# Substitutions in a nanobody against ribosomal protein bS16

The target was small ribosomal subunit protein bS16, from Bacteria candidate phyla.

Target sequence: MLRIRLTRVGKRNNSHFRVVVAEHSRPVKGKFLELLGTYNPIKKDIVLNKERIAHWISNGAAPSQTVARLLKNNGMEGMEKFIKHVTFTKKTEEAAA

Starting nanobody, numbered sequentially along the chain: QVQLVESGGGVVQAGGSLRLSCAASGSDFRIKIMAWYRQAPGNVRRLVAAIDARDDSTNYEDSVRGRFTISRDNAENTVSLQMNSLKPEDTAIYYCNVMARLRLPGRSISSWGQGTQVTVSS

Computed backbone of the complex, before any changes:
Amino acid sequence: MLRIRLTRVGKRNNSHFRVVVAEHSRPVKGKFLELLGTYNPIKKDIVLNKERIAHWISNGAAPSQTVARLLKNNGMEGMEKFIKHVTFTKKTEEAAA
Amino acid sequence: QVQLVESGGGVVQAGGSLRLSCAASGSDFRIKIMAWYRQAPGNVRRLVAAIDARDDSTNYEDSVRGRFTISRDNAENTVSLQMNSLKPEDTAIYYCNVMARLRLPGRSISSWGQGTQVTVSS
């Protein structure tokens, strides 16, 4: 199963992220199939290959909730289905991907 | 806007080499990622290699690892793909892709080149 997720790069206090597509079973810092963007939350600096991201989603890749929110906030449509809206439910918590 | 011009394609015998080049031009932009993709007849476009402009780290498709080398020249806003030990399976249209941040209005873009044909004969 393919996932579109963030991977951390850089120093502890100056973390940057890459948006990557990788096999679900791979370690977070392991190999990935494609580099799809970069994200610096401190500088609020983001680039996204929306065409390639859409391609992977259409082929069954699932964006993490964090990635889906970033995509939605940066103009990509159809991300709501990947964003879990937490209601008053004490037993429903999902691990961040 | 960022405009891309690819060059270096052509016809080559199996075992040969080619070097593709892609120059990015336009108004105020900062390149974040440069990549080469390819599309063989009847197939979808696939990543060949990418380079992260921040630290020059690279990512390669498994089938080209060890044979192809992506590199960039920051002063020229150019990305290159050195393709060695070419195989008939490498025959495809090769596309340059650049992900960049535009200074005005501070937004990002993904731009594609026109494509350059690479044909590897047996």
């Amino acid at each position: 199963m393919l996932r579109i997720r963030l991977t951390r790069v850089g120093k502890r206090n100056n973390s940057h992220f890459r948006v990557v597509v990788a096999e679900h079973s791979r370690p977070v810092k392991g190999k990935f199939l494609e580099l799809l963007g970069t994200y610096n939350p401190i500088k609020k600096d983001i680039v996204l290959n929306k065409e390639r991201i859409a391609h992977w989603i259409s082929n069954g890749a699932a964006p993490s909730q964090t990635v889906a929110r970033l995509l939605k906030n940066n103009g990509m449509e159809g991300m709501e289905k990947f964003i879990k809206h937490v209601t008053f439910t004490k037993k429903t918590e999902e691990a961040a991907a | 806007q960022v405009q891309l011009v690819e060059s270096g394609g052509g016809v080559v015998q199996a075992g040969g080499s080619l070097r593709l080049s892609c120059a990015a031009s336009g108004s105020d932009f900062r390149i974040k990622i440069m990549a080469w993709y390819r599309q063989a007849p009847g197939n979808v476009r696939r990543l060949v290699a990418a380079i992260d402009a921040r630290d020059d780290s690279t990512n390669y498709e498994d089938s080209v690892r060890g044979r192809f080398t992506i590199s960039r020249d920051n002063a020229e806003n150019t990305v290159s793909l050195q393709m060695n030990s070419l195989k008939p399976e490498d025959t495809a249209i090769y596309y340059c892709n650049v992900m960049a941040r535009l200074r005005l209005p501070g937004r990002s873009i993904s731009s594609w080149g026109q494509g350059t044909q690479v044909t590897v004969s047996s």

Every structure and every verdict on binding here came from prediction, not measurement.

## I33M+R54S

We began with the binder's I33, in CDR1, which packed on the target's L35, G37 and T38, and its R54, in CDR2, which rested on the target's H16. The predicted verdict on I33M+R54S was a setback.

Methionine lost the target's T38, serine only grazed H16, and the binder's R101 stopped packing on the target's D45. That thinner packing probably explained the loss, and the parent sequence stayed.

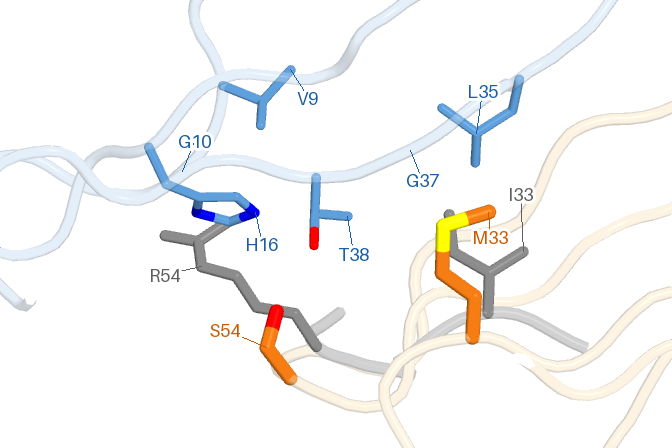
I33M+R54S near the target's H16, L35, G37 and T38, with old side chains gray, new ones orange and target residues blue. Throughout, dashed lines are the polar contacts of just the one model drawn; the text goes by what most predictions agree on, which may be fewer bonds.

## S57F+S110L

Next came two binder serines: S57, in CDR2, hydrogen-bonded to the target's R18, and S110, in CDR3, packed against and hydrogen-bonded to the target's N49. The S57F+S110L variant was predicted to lose much of its affinity.

No reliable binding arrangement emerged. Both substitutions put hydrophobic bulk against polar partners, so either could have been responsible.

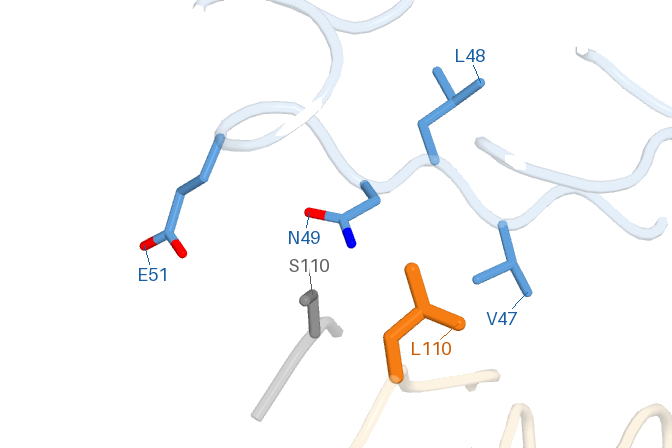
S110L beside the target's V47, L48, N49 and E51.

## N59I+S108W

The binder's N59, in CDR2, lay against the target's F32, and S108, in CDR3, against the target's V47. With N59I+S108W, the modelled hold on the target loosened sharply.

The complex was too uncertain to read. Hydrophobic partners might seem to invite hydrophobic replacements, but tryptophan may have needed more room than serine left.

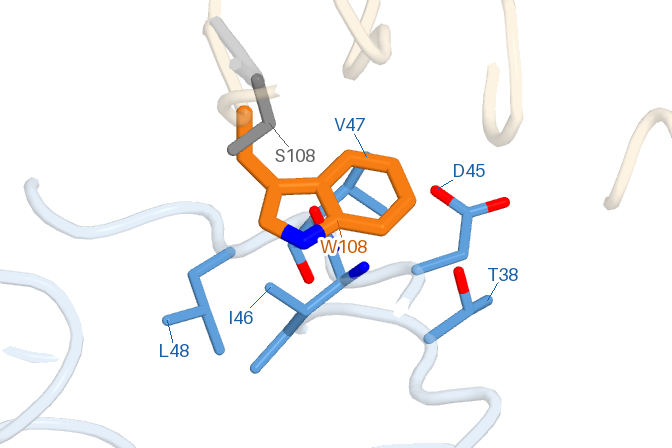
S108W, placed on the parent's pose, near the target's D45, I46 and V47.

## I31P+K32I

In CDR1, I31 had no steady target contact, while K32 formed a salt bridge with the target's D45 and packed on its V47. In prediction, I31P+K32I amounted to a large setback.

The design had no dependable pose. Isoleucine could not supply the salt bridge, and proline may also have distorted the loop.

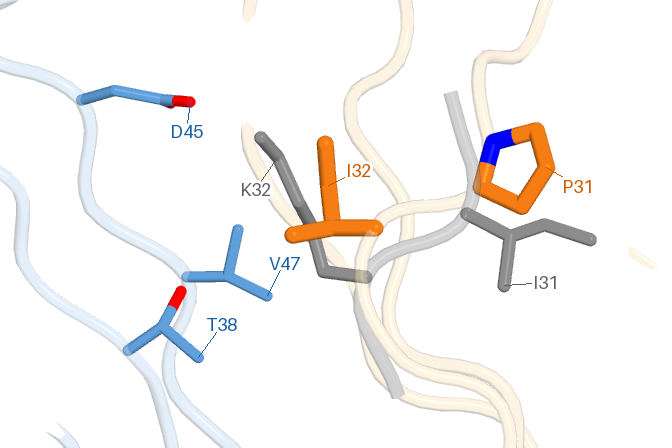
I31P+K32I near the target's T38, D45 and V47.

## S108H+S110Y

Here both CDR3 serines were replaced, the ones touching the target's V47 and N49, respectively. The S108H+S110Y variant was expected to bind far more weakly.

Its placement was unresolved. Two rings where small side chains had been plausibly kept the loop from lying against this target strand.

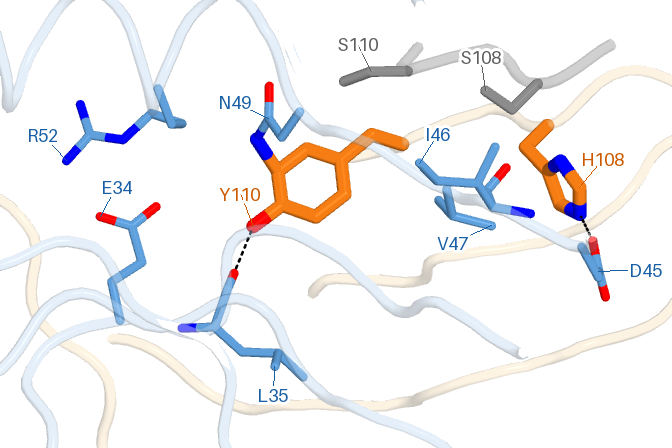
S108H+S110Y near the target's I46, V47, N49 and R52.

## R54Q+S108K

This design changed the binder's R54, on the target's H16, and S108, on the target's V47. With R54Q+S108K, the predicted grip became much looser.

There were no trustworthy contacts to inspect. Still, another larger residue at binder position 108 had accompanied a steep loss, hinting at limited space.

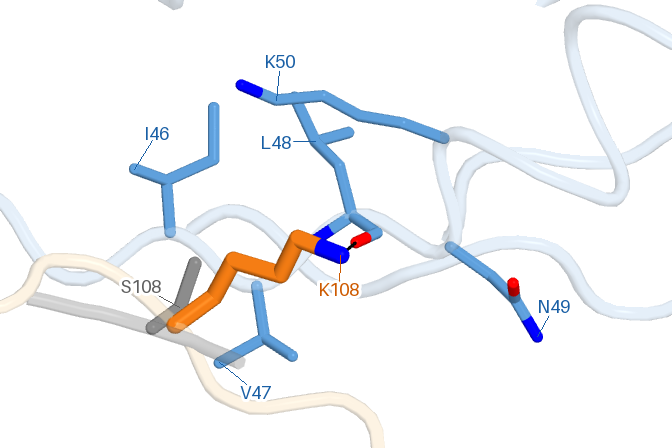
S108K beside the target's I46, V47, L48 and N49.

## D55R+N59S

In CDR2, D55 made a salt bridge with the target's R18, and N59 touched the target's F32. The computed result for D55R+N59S was a major step back.

No convincing complex formed in the model. Reversing the charge probably turned attraction to the target's R18 into repulsion, although the serine's share was unknown.

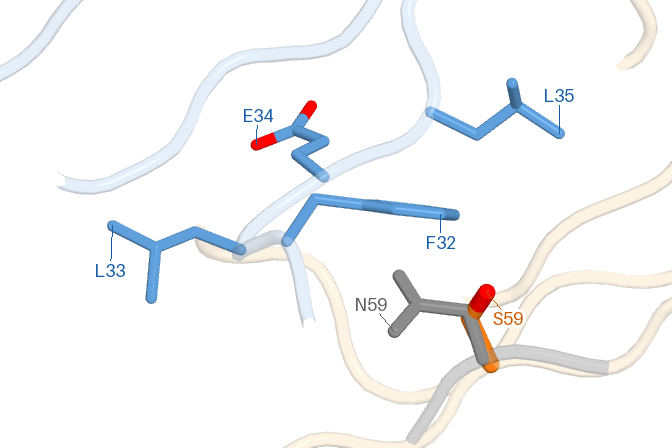
N59S, placed on the parent's pose, near the target's F32, L33 and E34.

## M99K+S108I

The binder's M99, in CDR3, packed across the target's L36, V47 and N49, sharing V47 with the binder's S108. The M99K+S108I variant was predicted to lose affinity heavily.

The pose was again uncertain. Lysine would bring a charge onto a largely hydrophobic patch, and branched isoleucine might crowd it.

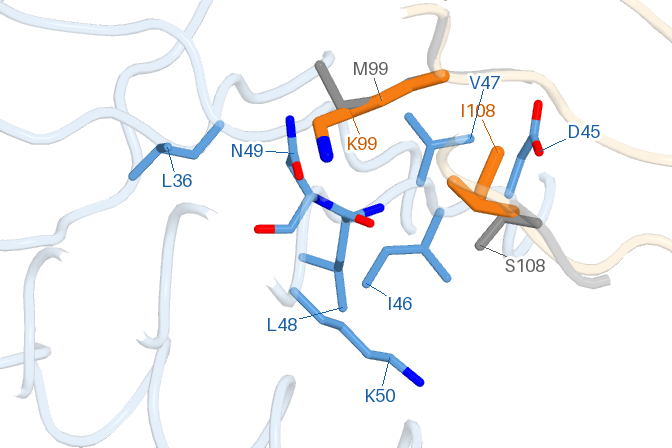
M99K+S108I, placed on the parent's pose, near the target's L36, V47 and N49.

## R54S+S108Y

We returned to the binder residues resting on the target's H16 and V47, respectively. With R54S+S108Y, the modelled hold weakened greatly.

This design could not be placed with confidence. R54S had kept a readable pose alongside I33M, so suspicion fell mainly on the bulky tyrosine.

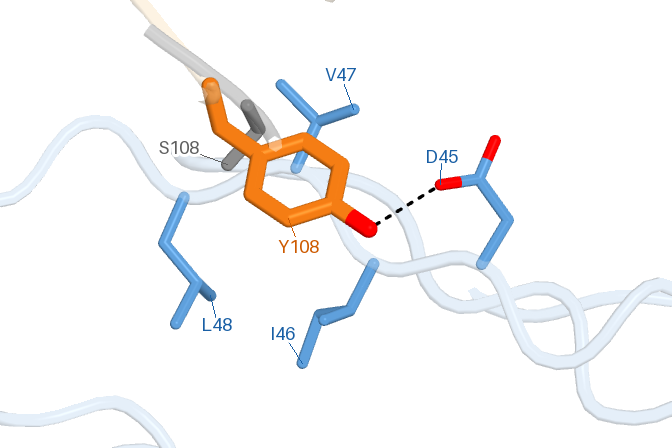
S108Y beside the target's D45, I46, V47 and L48.

## N97Y+S110R

The CDR3 residues N97 and S110 both hydrogen-bonded to the target's N49. The forecast for N97Y+S110R was a severe setback.

No credible pose remained. Both replacements could form hydrogen bonds, but were probably too long to make them from the same positions.

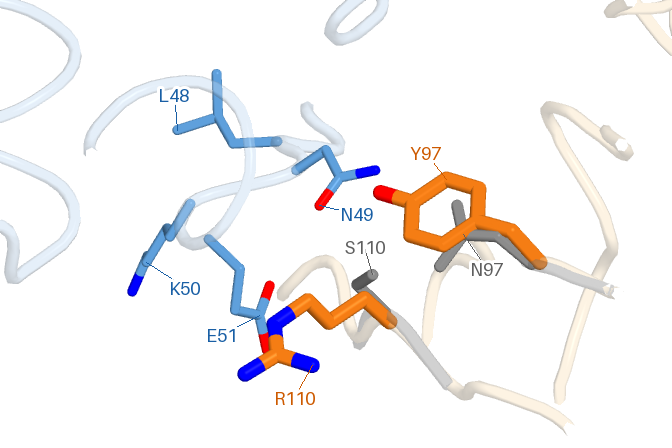
N97Y+S110R, placed on the parent's pose, near the target's L48, N49 and E51.

## K32Y+I33M

Back in CDR1, K32 paired with the target's D45 and touched V47, while the binder's I33 covered the target's L35, G37 and T38. The K32Y+I33M variant was expected to lose affinity.

Tyrosine kept the V47 contact but lost the salt bridge, and methionine kept isoleucine's partners. The binder's R54 and R101 also stopped packing on the target's H16 and D45, respectively. Weaker engagement of D45 was a likely cause, and the starting nanobody remained the parent sequence.

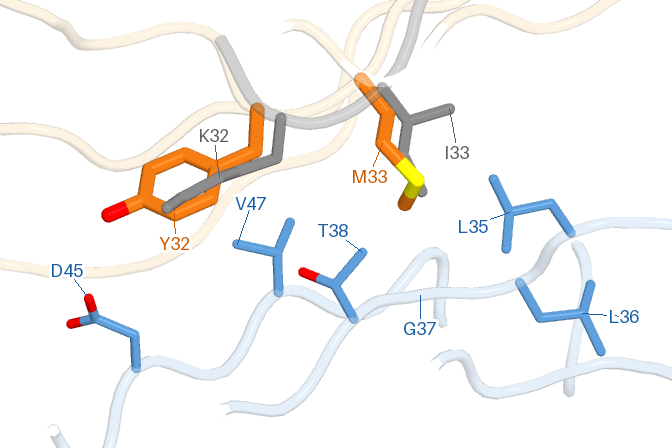
K32Y+I33M near the target's L35, G37, T38, D45 and V47.

## I109V+S110A

In CDR3, I109 made no lasting target contact, while S110 packed on the target's N49 and hydrogen-bonded to it. With I109V+S110A, the predicted hold tightened, and this design became the parent sequence.

Valine just brushed the target's V47, and alanine kept the packing on N49 without the hydrogen bond. These contacts did not readily explain the gain. After the losses involving leucine, tyrosine and arginine, small size seemed to matter more at binder position 110 than a hydroxyl, though neither substitution was tested alone.

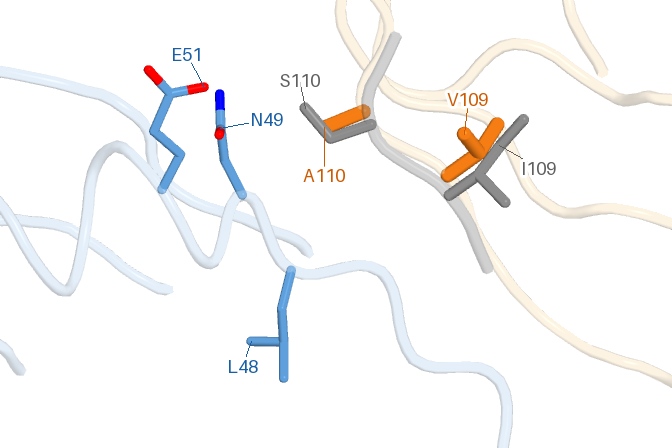
I109V+S110A near the target's L48, N49 and E51.

## D55N+N97R

In the new parent sequence, D55 paired with the target's R18, and N97 hydrogen-bonded to the target's N49. The predicted outcome of D55N+N97R was a large setback.

The binding arrangement was unreliable. Asparagine removed the charge that complemented the target's R18, while arginine may have overshot N49.

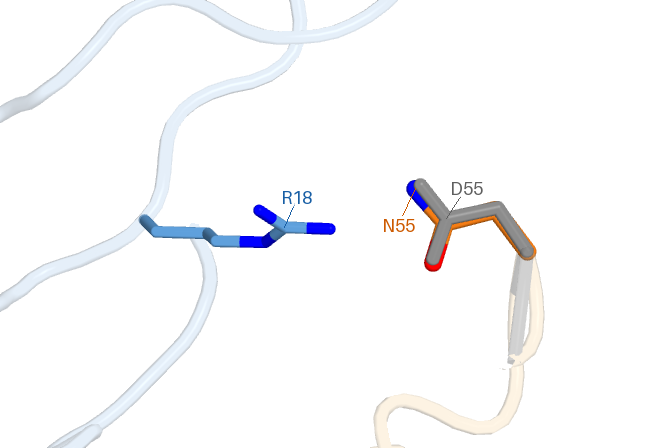
D55N, placed on the parent's pose, beside the target's R18.

## R54I+R107P

The binder's R54 packed on the target's H16 but sat near the like charge of its R18, and R107, in CDR3, had no steady contact. The R54I+R107P variant was predicted to keep about the same affinity, so the parent sequence stayed.

Isoleucine packed on the target's H16 and T38, and proline made no regular contact. The binder's D52 gained a hydrogen bond to the target's H16, and its M99 gained packing on the target's L36. Arginine thus looked dispensable at binder position 54, though the added contacts brought no clear benefit.

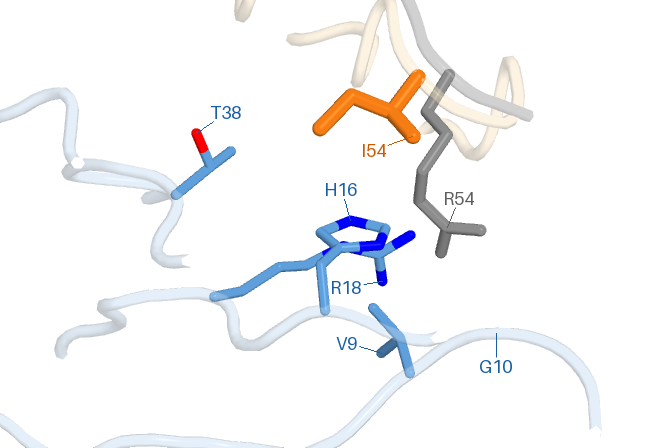
R54I near the target's H16, R18 and T38.

## I33L+R101Y

The binder's I33 lay on the target's L35, G37 and T38, while R101, in CDR3, packed on the target's D45 and formed a salt bridge with it. With I33L+R101Y, the computed hold loosened drastically.

No dependable pose was found. Losing the salt bridge was a plausible cause, but leucine's different branching could also have mattered.

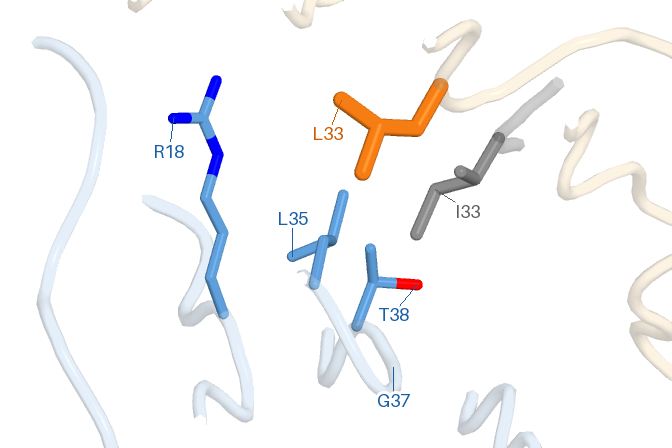
I33L near the target's L35, G37 and T38.

## I33V+L104I

This design shortened the binder's I33, on the target's L35, G37 and T38, and changed L104, a CDR3 residue without steady target contact. The predicted verdict on I33V+L104I was an improvement, and both substitutions were kept.

Valine packed only on the target's L35, and the new isoleucine still had no steady partner. The binder's M99 gained packing on the target's L36, while its D52 stopped packing on the target's R18 but kept their salt bridge. A smaller side chain may have let the surfaces settle together, though the contacts alone did not explain the gain.

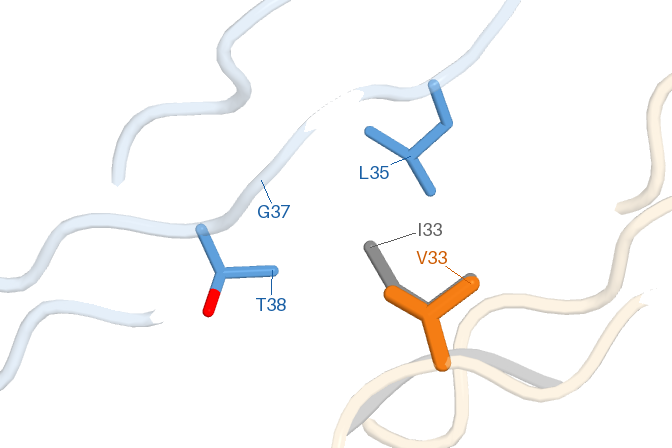
I33V near the target's L35, G37 and T38.

## What this target wants from a binder

The best design carried I33V+L104I+I109V+S110A. It was predicted to bind far better than the start, with moderate confidence in its interface.

Final sequence: QVQLVESGGGVVQAGGSLRLSCAASGSDFRIKVMAWYRQAPGNVRRLVAAIDARDDSTNYEDSVRGRFTISRDNAENTVSLQMNSLKPEDTAIYYCNVMARLRIPGRSVASWGQGTQVTVSS

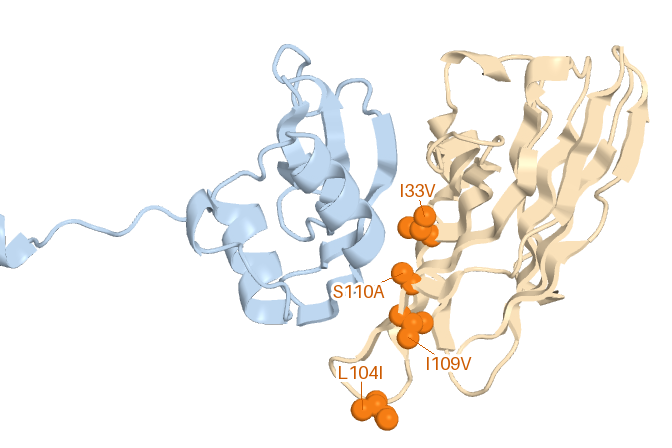
The final complex, with the target pale blue, the binder pale orange and the substituted side chains as orange spheres.

The predictions favored keeping complementary charges: the binder's K32 and R101 against the target's D45, and its D52 and D55, supported by S57, against the target's R18. They also favored retaining the binder's hydrophobic M99 over the target's L36 and V47, its N97 hydrogen-bonded to the target's N49, and its N59 on the target's F32.

The framework contributed too, although it was never varied. The binder's Y37 and L47 met the target's E34, its D62 paired with the target's K31, and its W112 lay on the target's E51 and R52.

Elsewhere, the predictions favored compact binder residues: valine at 33, alanine at 110, and serine at 108, which in the final model hydrogen-bonded to the backbone of the target's I46. They weighed against bulk at binder positions 97, 108 and 110, charge at 99, and broken salt bridges. Because every substitution came paired with another, these preferences remained inferences.